A tryptophan in a loop, with an aspartate and glycines close by, is the most distinctive residue of this site on a HEAT repeat domain-containing protein. The rest of the site is largely helical and mixes acidic and hydrophobic side chains. The binder is a 114-residue nanobody. All structures here are computational models, and every binding outcome is predicted from them rather than measured.

Target: MNKTDSMAFLRAQQPLPDDDQLSQDLIDAYDVARRLFVADPDRAALSLFLRSFGTGDGWGVYPLVEDVFHACDRSDTVAAIREALEDPTLPDGSRYWVTQLAAAFPDSTLREGLARSLRSAHPDVREAAEMALEMLDRHATR

Starting nanobody: QVQLVETGGGLVQPGGSLRLSCTASGFTLSDYNVTWYRQAPGKQRELVAVIFASGDITNYTDSVRGRFTISRDNTKNMVYLQMNSLKPEDTAVYYCNVFYLSSWGQGTQVTVSS

Predicted starting complex, target first:
């Protein structure tokens, strides 16, 4: 799957089905797209990845998506995470994973988006937001 | 404090075996899917094996199917990766992870070399 096809695939998966509705073919195709953008970074894919997470861990694939963000400039990553966290239409499964990613890229501009995650109806999202704010507070005092 | 620690890596000859351990503290590991990953030098991190929270359901990447076995021991709050018939291409740092962790551990190095 080339970059054009991978972008089209990601646009069709906003988000992916929840874990109990996934298929092996679907999650394999998603992981192919992820591997492509780790090897050939493109900031245009960041927004798509941030809205791609269904509920669950993608059968173990979603934690690997962090590597896409490490492959891009930190400023592009932080800007994309901020935009996603502040987006009121962000899917529930995606909010969890974007909040987790915020902990890996601490930046003061993420505070407003993390505050939204703190007010989530989902305990897991709130816990992730608390951890991300703790990591950000540690980073800020360095 | 929530923590996963990987242990059991080492140097082994081709065809040898190793057993990796993923030890949880501060939470109950059996509540989560647990996944082993690996990253070889100059390569991307990749999924190796997953064991689902709902029981003994497991899945493997094709390159290790039939050689590696993921298992859990809920009484010890641990997950294992039994690696048999090791090949030089299995050389990597191995990581375990779960749904709730916000960062990767240090991993455990596996080196398959004559």
């Amino acid at each position: 799957m080339n970059k054009t096809d991978s972008m089209a695939f990601l646009r069709a998966q906003q988000p992916l089905p929840d874990d109990d509705q996934l298929s092996q073919d679907l999650i394999d195709a998603y992981d192919v797209a992820r591997r492509l953008f780790v090897a050939d970074p493109d900031r245009a894919a960041l927004s798509l990845f941030l809205r791609s997470f269904g509920t669950g861990d993608g059968w173990g694939v979603y934690p690997l998506v962090e590597d896409v963000f490490h492959a891009c400039d930190r400023s592009d990553t932080v800007a994309a995470i901020r935009e996603a966290l502040e987006d009121p239409t962000l899917p529930d499964g995606s909010r969890y994973w974007v909040t987790q990613l915020a902990a890996a890229f601490p930046d003061s501009t993420l505070r407003e988006g993390l505050a939204r995650s703190l007010r989530s109806a989902h305990p897991d999202v709130r816990e992730a937001a608390e951890m991300a704010l703790e990591m950000l507070d540690r980073h800020a005092t360095r | 404090q929530v923590q996963l620690v990987e242990t059991g890596g080492g140097l082994v000859q081709p065809g040898g075996s190793l057993r990796l351990s993923c030890t949880a503290s501060g939470f109950t590991l059996s509540d989560y899917n647990v996944t082993w990953y690996r990253q070889a030098p100059g390569k991307q991190r990749e999924l190796v094996a997953v064991i689902f929270a709902s029981g003994d359901i497991t899945n493997y990447t094709d390159s290790v199917r039939g050689r590696f076995t993921i298992s859990r021991d809920n009484t010890k709050n641990m997950v294992y990766l039994q690696m048999n018939s090791l090949k030089p291409e299995d050389t990597a740092v191995y990581y375990c992870n779960v749904f709730y962790l916000s960062s990767w551990g240090q991993g455990t190095q596996v080196t398959v070399s004559s």

Numbering runs sequentially along each chain, not by an antibody scheme. At the start, binder framework residues Y37, Q44, R45, L47 and W104 cover target R35, V38, G60, P63, L64 and D67. CDR1 touches target G60, CDR2 meets target Q24 and W59, and CDR3 lies against target G56, D57, Y96, W97 and Q100. Each round changes the template, meaning the best design so far, and is compared with it. Changes always refer to the binder.

Round 1 applies N33Q+Y100D, and predicted binding is much weaker. In the template, N33 in CDR1 grazes target D19 and D57, while the backbone of Y100 in CDR3 hydrogen bonds to target Q100. The variant has no reliable pose. An aspartate near target D124 and E127 could be repelled, but its effect cannot be separated from that of the longer amide at position 33.

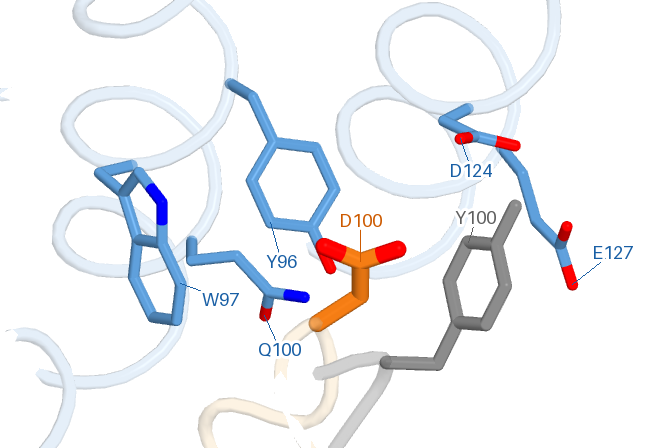
Y100D, laid onto the template's pose near target Q100, D124 and E127, with the old side chain gray, the new one orange and target residues blue. These views use one predicted model apiece and draw its polar contacts as dashes; the discussion ignores those that don't recur across predictions.

Round 2 introduces Y100R+S102F in CDR3, and predicted affinity increases sharply. R100 keeps the backbone hydrogen bond to target Q100 and adds a salt bridge to target E127. Position 102 trades its own backbone bond to target Q100 for packing against target A103, M131 and M135. A positive charge now meets a carboxylate and a ring covers a nonpolar patch, so both changes plausibly contribute. The pair enters the template.

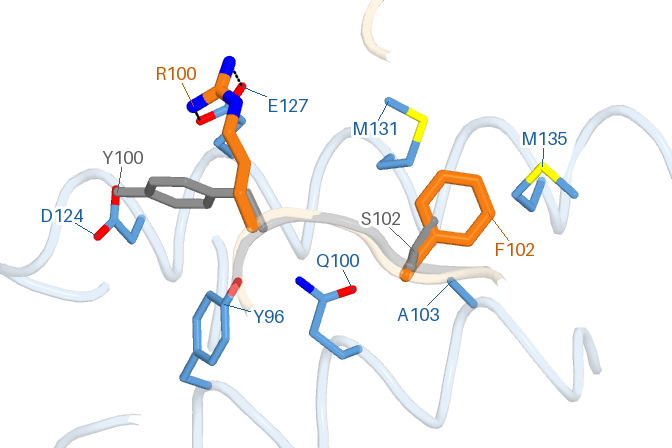
Y100R+S102F with target Q100, A103, E127, M131 and M135.

N33K, in round 3, is predicted to destabilize the complex greatly. In the current template, N33 hydrogen bonds to target D57 and packs against it. Lysine forms salt bridges with target D19 and D57, but binder T35 loses contact with target G60, and binder F52 with target W59. The longer side chain may unseat the binder from this loop, at a cost the new ion pairs do not repay.

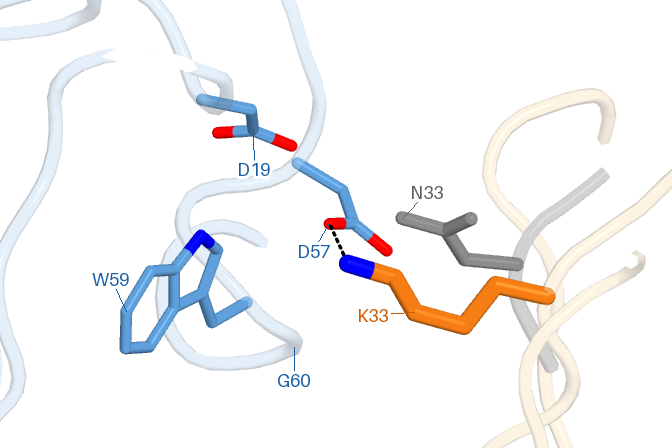
N33K with target D19, D57, W59 and G60.

With F102I in round 4, predicted affinity decreases. Isoleucine still packs against target A103 and M131 but does not reach M135. A smaller, branched side chain probably covers this hydrophobic surface less fully than phenylalanine does.

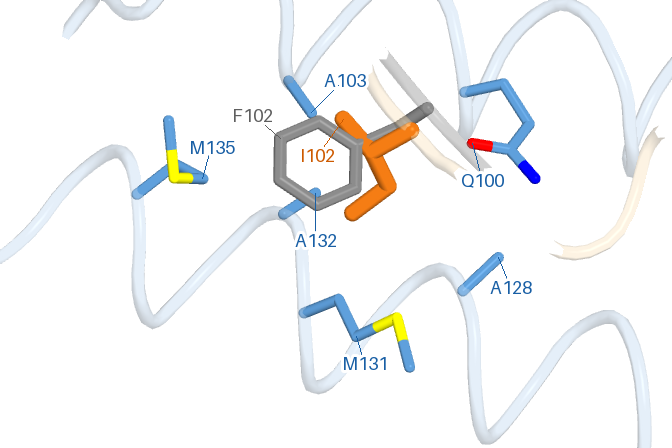
F102I with target A103, M131 and M135.

Round 5 combines N59I+F102D and gives far weaker predicted binding. No dependable pose emerges. Isoleucine lacks the amide of N59, the CDR2 residue that hydrogen bonds to target Q24, and aspartate puts a charge where F102 rests on the target's methionines. Either change could be responsible.

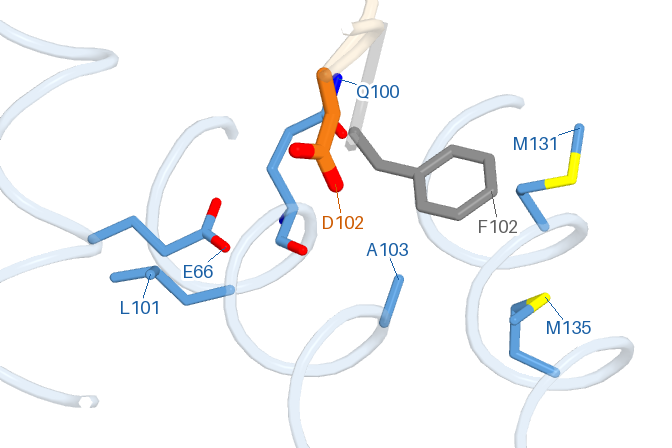
F102D, laid onto the template's pose, with target A103, M131 and M135.

In round 6, F99I+R100Y lowers predicted affinity steeply. I99 retains the packing of F99 on target D57, Y96 and W97 and its backbone bond to Y96, and also touches target G56. Y100, however, makes no persistent contact, losing both the salt bridge to target E127 and the backbone bond to target Q100. The contacts point toward position 100, although the changes are not tested apart here.

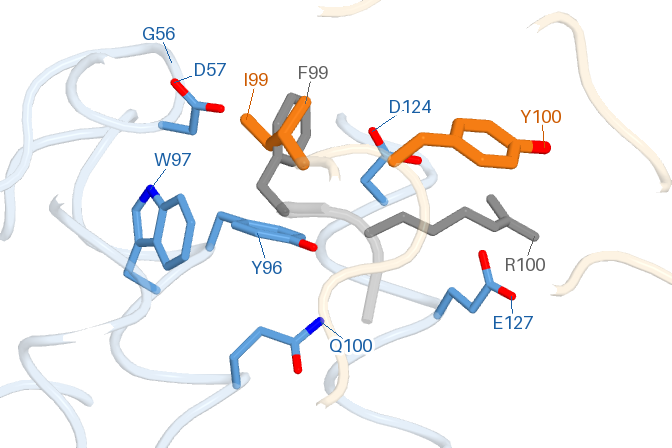
F99I+R100Y with target Y96, W97, Q100 and E127.

Round 7 makes the change N33S, which is predicted to destabilize the complex strongly. Serine only brushes target D57, giving up the hydrogen bond and packing of asparagine. Taken with the lysine result, this suggests that position 33 needs a polar group at a particular distance, with serine too short and lysine too long.

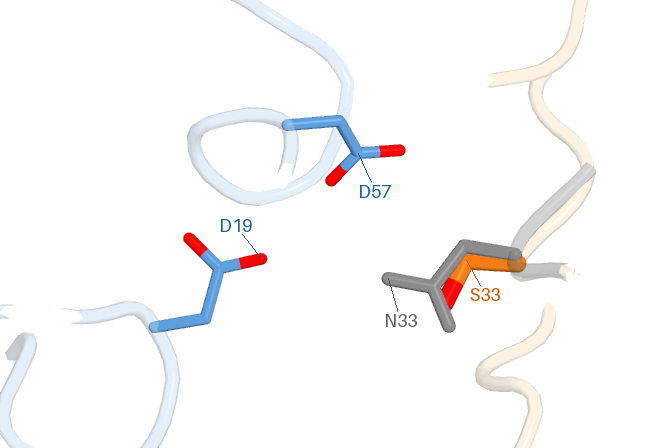
N33S with target D19 and D57.

For F99L+F102Y in round 8, predicted binding is much weaker. The variant cannot be placed on the target with confidence. Leucine removes the ring that lies against target Y96 and W97, and tyrosine brings a hydroxyl to the nonpolar patch around target M131. Both changes are chemically modest, and the contacts do not explain so large a loss.

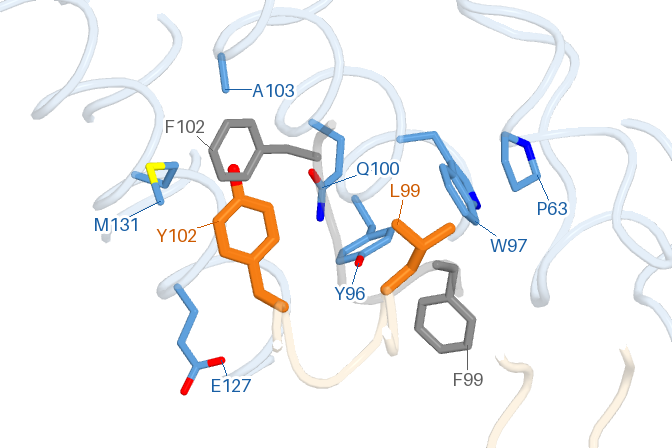
F99L+F102Y with target Y96, W97, A103 and M131.

Round 9 pairs I57R+F99Q, and predicted affinity increases. I57 in CDR2 has no lasting contact, whereas R57 packs against target W59, as arginine often does against an aromatic face. Q99 gives up packing on target Y96 but keeps the backbone bond to it, along with contacts to target D57 and W97. The gain may come from the new packing, from a polar residue in acidic surroundings, or from both. The two changes are carried forward.

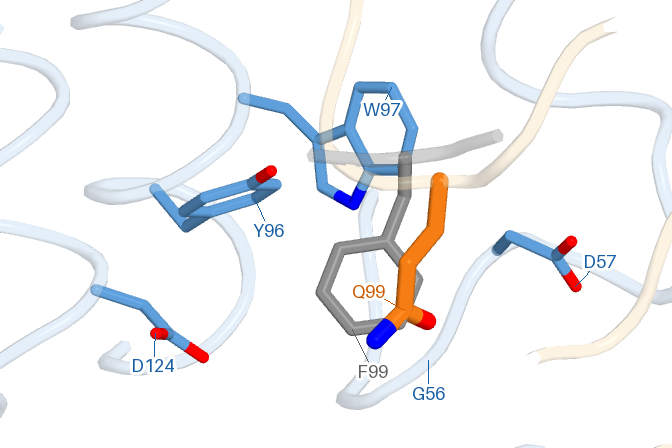
F99Q with target D57, Y96, W97 and D124.

V50Y+F52L in round 10 leaves predicted affinity about the same. Within CDR2, V50 barely reaches target W59, while Y50 hydrogen bonds to target D57 and packs against D57, W59 and G60. Meanwhile, L52 loses the hold that F52 has on target W59. Gain and loss may cancel, and the template is retained.

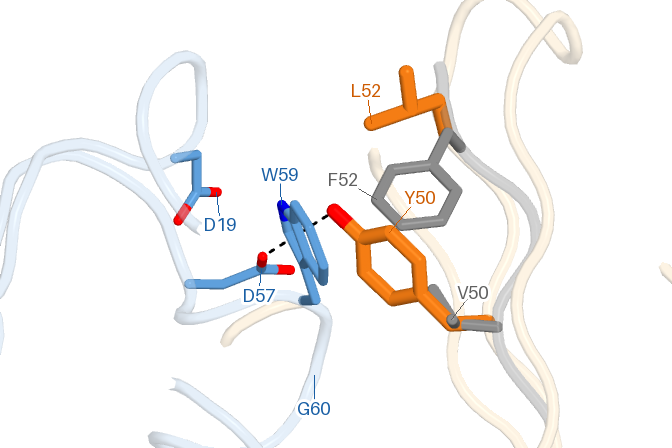
V50Y+F52L with target D57, W59 and G60.

Round 11 tests F52Y+L101R, and predicted binding weakens substantially. L101 in CDR3 scarcely meets target Q100, and R101 forms a salt bridge with target E127, already the partner of binder R100. At the same time, Y52 slips to the edge of target W59, binder R57 loses that tryptophan, and binder Q99 loses target W97. As in round 3, an added ion pair seems not to make up for lost packing, though which change causes the shift is unresolved.

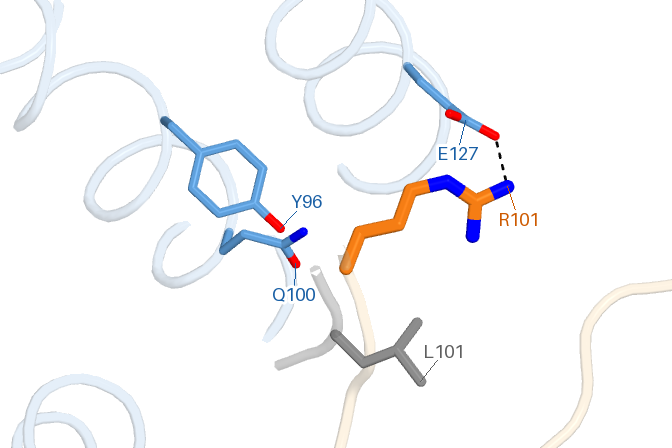
L101R, with the old binder laid onto the new pose, near target Y96, Q100 and E127.

In round 12, N33T+T35V in CDR1 is predicted to destabilize the complex. V35 packs against target G60 just as T35 does, but T33 loses the hydrogen bond to target D57 and makes only glancing contact. Position 33 is the likelier cause, since threonine, like serine, has less reach than asparagine.

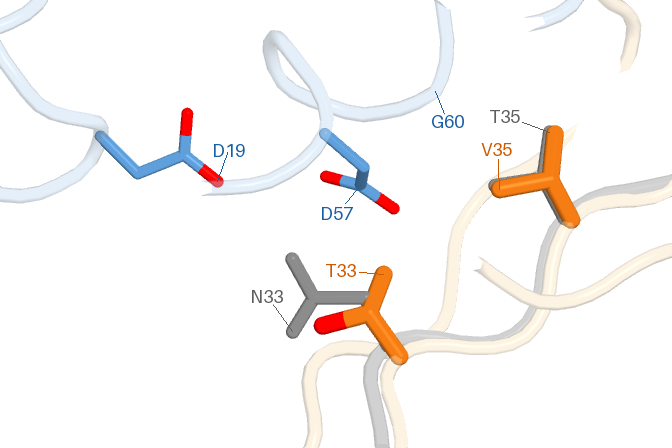
N33T+T35V with target D19, D57 and G60.

Q99K, in round 13, is predicted to stabilize the complex. Lysine forms a salt bridge with target D124 and packs against target G56, Y96 and W97, though no longer against D57. Its backbone keeps the bond to target Y96 and adds one to target Q100. Elsewhere, binder L101 gains a backbone bond to target Q100 and binder N33 regains packing on target D57, while binder R45 loses its salt bridge to target D67. Lysine probably suits this position because its hydrocarbon stem lies along the aromatic rings while its charged tip reaches an acid. K99 joins the template.

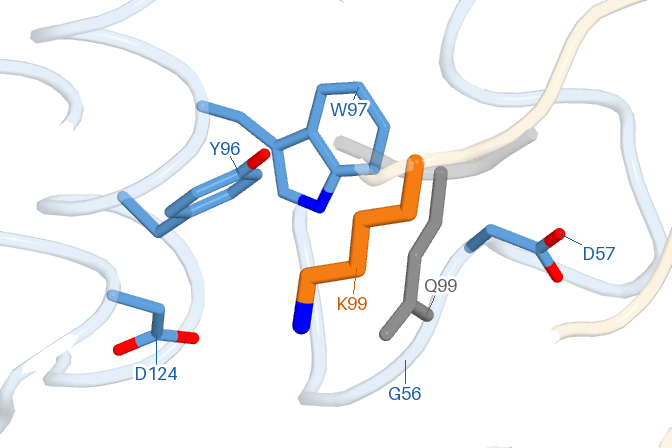
Q99K with target G56, Y96, W97 and D124.

Round 14 introduces F102W, with essentially no change in predicted binding. F102 now packs against target Q100, A128 and M131, and tryptophan keeps the contacts with Q100 and M131 but not A128. The larger ring appears to be tolerated without adding anything, so phenylalanine stays.

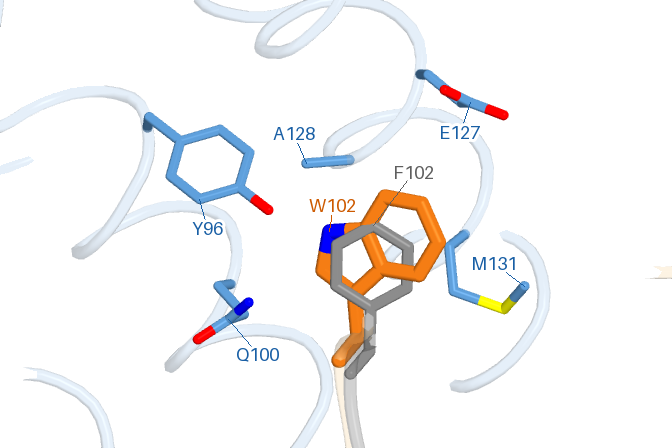
F102W with target Q100, A128 and M131.

Under K99F+R100L in round 15, predicted affinity decreases. The salt bridges to target D124 and E127 both disappear. F99 still packs against target Y96 and W97, L100 makes backbone bonds to target Y96 and Q100, and binder F102 picks up target P63, E66 and W97. However, binder N33 lets go of target D57, and binder L101 loses its bond to target Q100. The extra packing apparently does not replace charge pairing along these acidic helices.

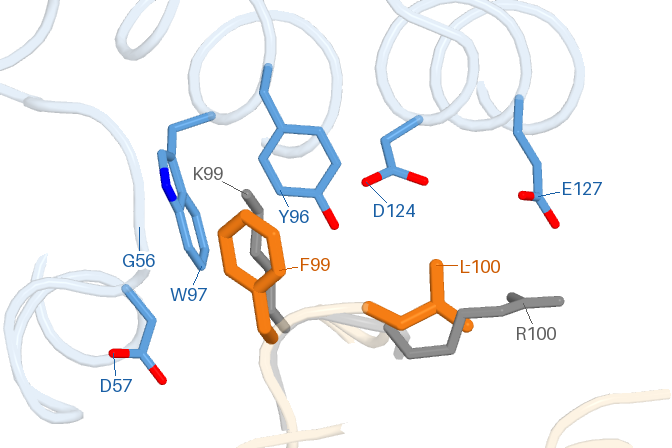
K99F+R100L with target Y96, W97, D124 and E127.

Round 16 applies R57F+F102A, which is predicted to destabilize the complex severely. The model yields no trustworthy pose. Alanine removes the ring that covers target A128 and M131, and phenylalanine replaces the arginine resting on target W59. The loss fits the earlier cost of shrinking residue 102, but position 57 may share in it.

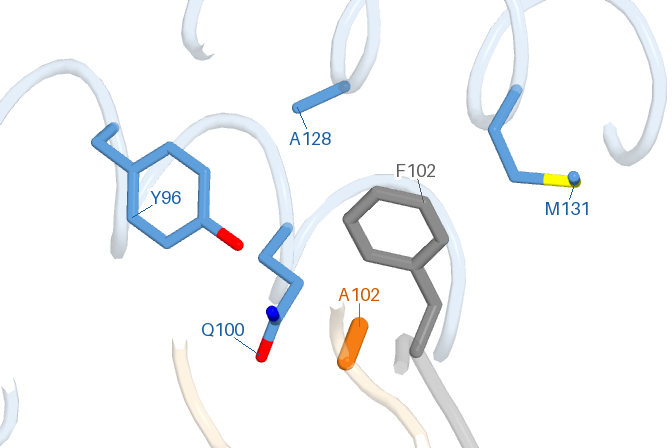
F102A, laid onto the template's pose, with target Q100, A128 and M131.

With L101T in round 17, predicted affinity is effectively unchanged. Threonine preserves the backbone bond from this position to target Q100, although binder K99 loses its own. Residue 101 appears to act mainly through its backbone, which would explain why a small polar side chain serves as well as leucine. The template keeps L101.

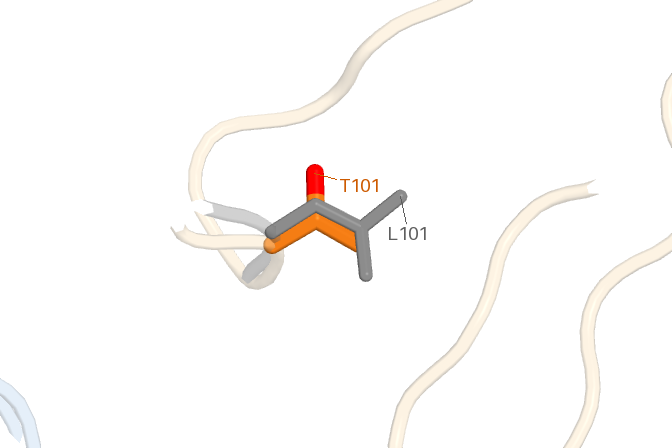
L101T, with no target residue close enough to be drawn.

Round 18 makes R100Y alone, and predicted binding is weaker. Tyrosine hydrogen bonds to target E127 and packs against it, but the salt bridge is gone, as are the backbone bonds from binder K99 and L101 to target Q100. This single change shows that arginine is favored over the starting tyrosine, probably because it pairs with the acid and helps hold CDR3 in place.

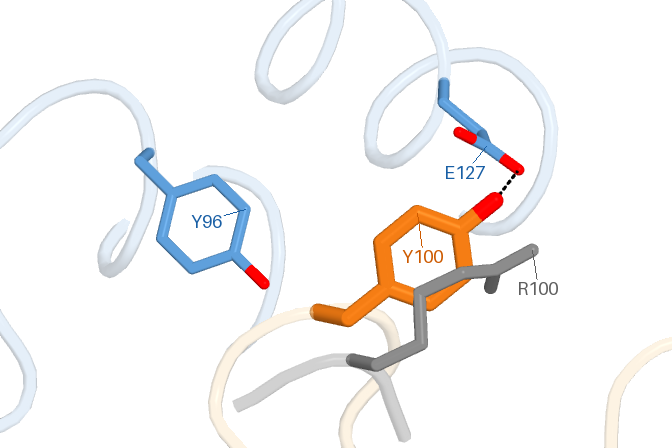
R100Y with target Y96 and E127.

The best design is the template from round 13, which differs from the start by I57R+F99K+Y100R+S102F. Its predicted binding is much stronger than that of the starting nanobody, and its interface is modeled with confidence.

Final nanobody: QVQLVETGGGLVQPGGSLRLSCTASGFTLSDYNVTWYRQAPGKQRELVAVIFASGDRTNYTDSVRGRFTISRDNTKNMVYLQMNSLKPEDTAVYYCNVKRLFSWGQGTQVTVSS

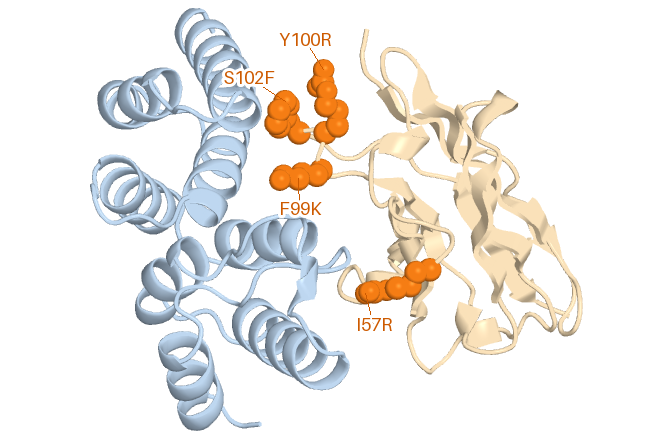
The whole final complex, with the target pale blue, the binder pale orange and the side chains that differ from the start as orange spheres.

For this target, the predictions favor a CDR3 that combines positive charge with hydrophobic packing. Lysine at binder position 99 lies along target Y96 and W97 and reaches D124, while arginine at position 100 pairs with target E127. Position 102 is best served by a large hydrophobic ring against target M131, either phenylalanine or tryptophan. Position 101 accepts leucine or threonine, with its backbone bonded to target Q100.

At the target's loop, the predictions favor asparagine at binder position 33 for target D57, and they keep binder F52 and R57 against target W59, although neither of those two is changed alone. Binder T35, Y37 and L47 cover target G60, and binder N59 bonds to target Q24. Binder Q44, R45 and W104 extend the interface over target R35, V38, P63 and L64. The framework contacts are never varied, so their preferences remain untested.

The predictions argue against lysine or short side chains at binder position 33, uncharged replacements at 99 and 100, and smaller residues at 102. Both variants that put aspartate into CDR3 fare poorly, though each carries a second change. Added positive charge is favored where the surrounding packing survives, and not where the binder loses its contact with target W59.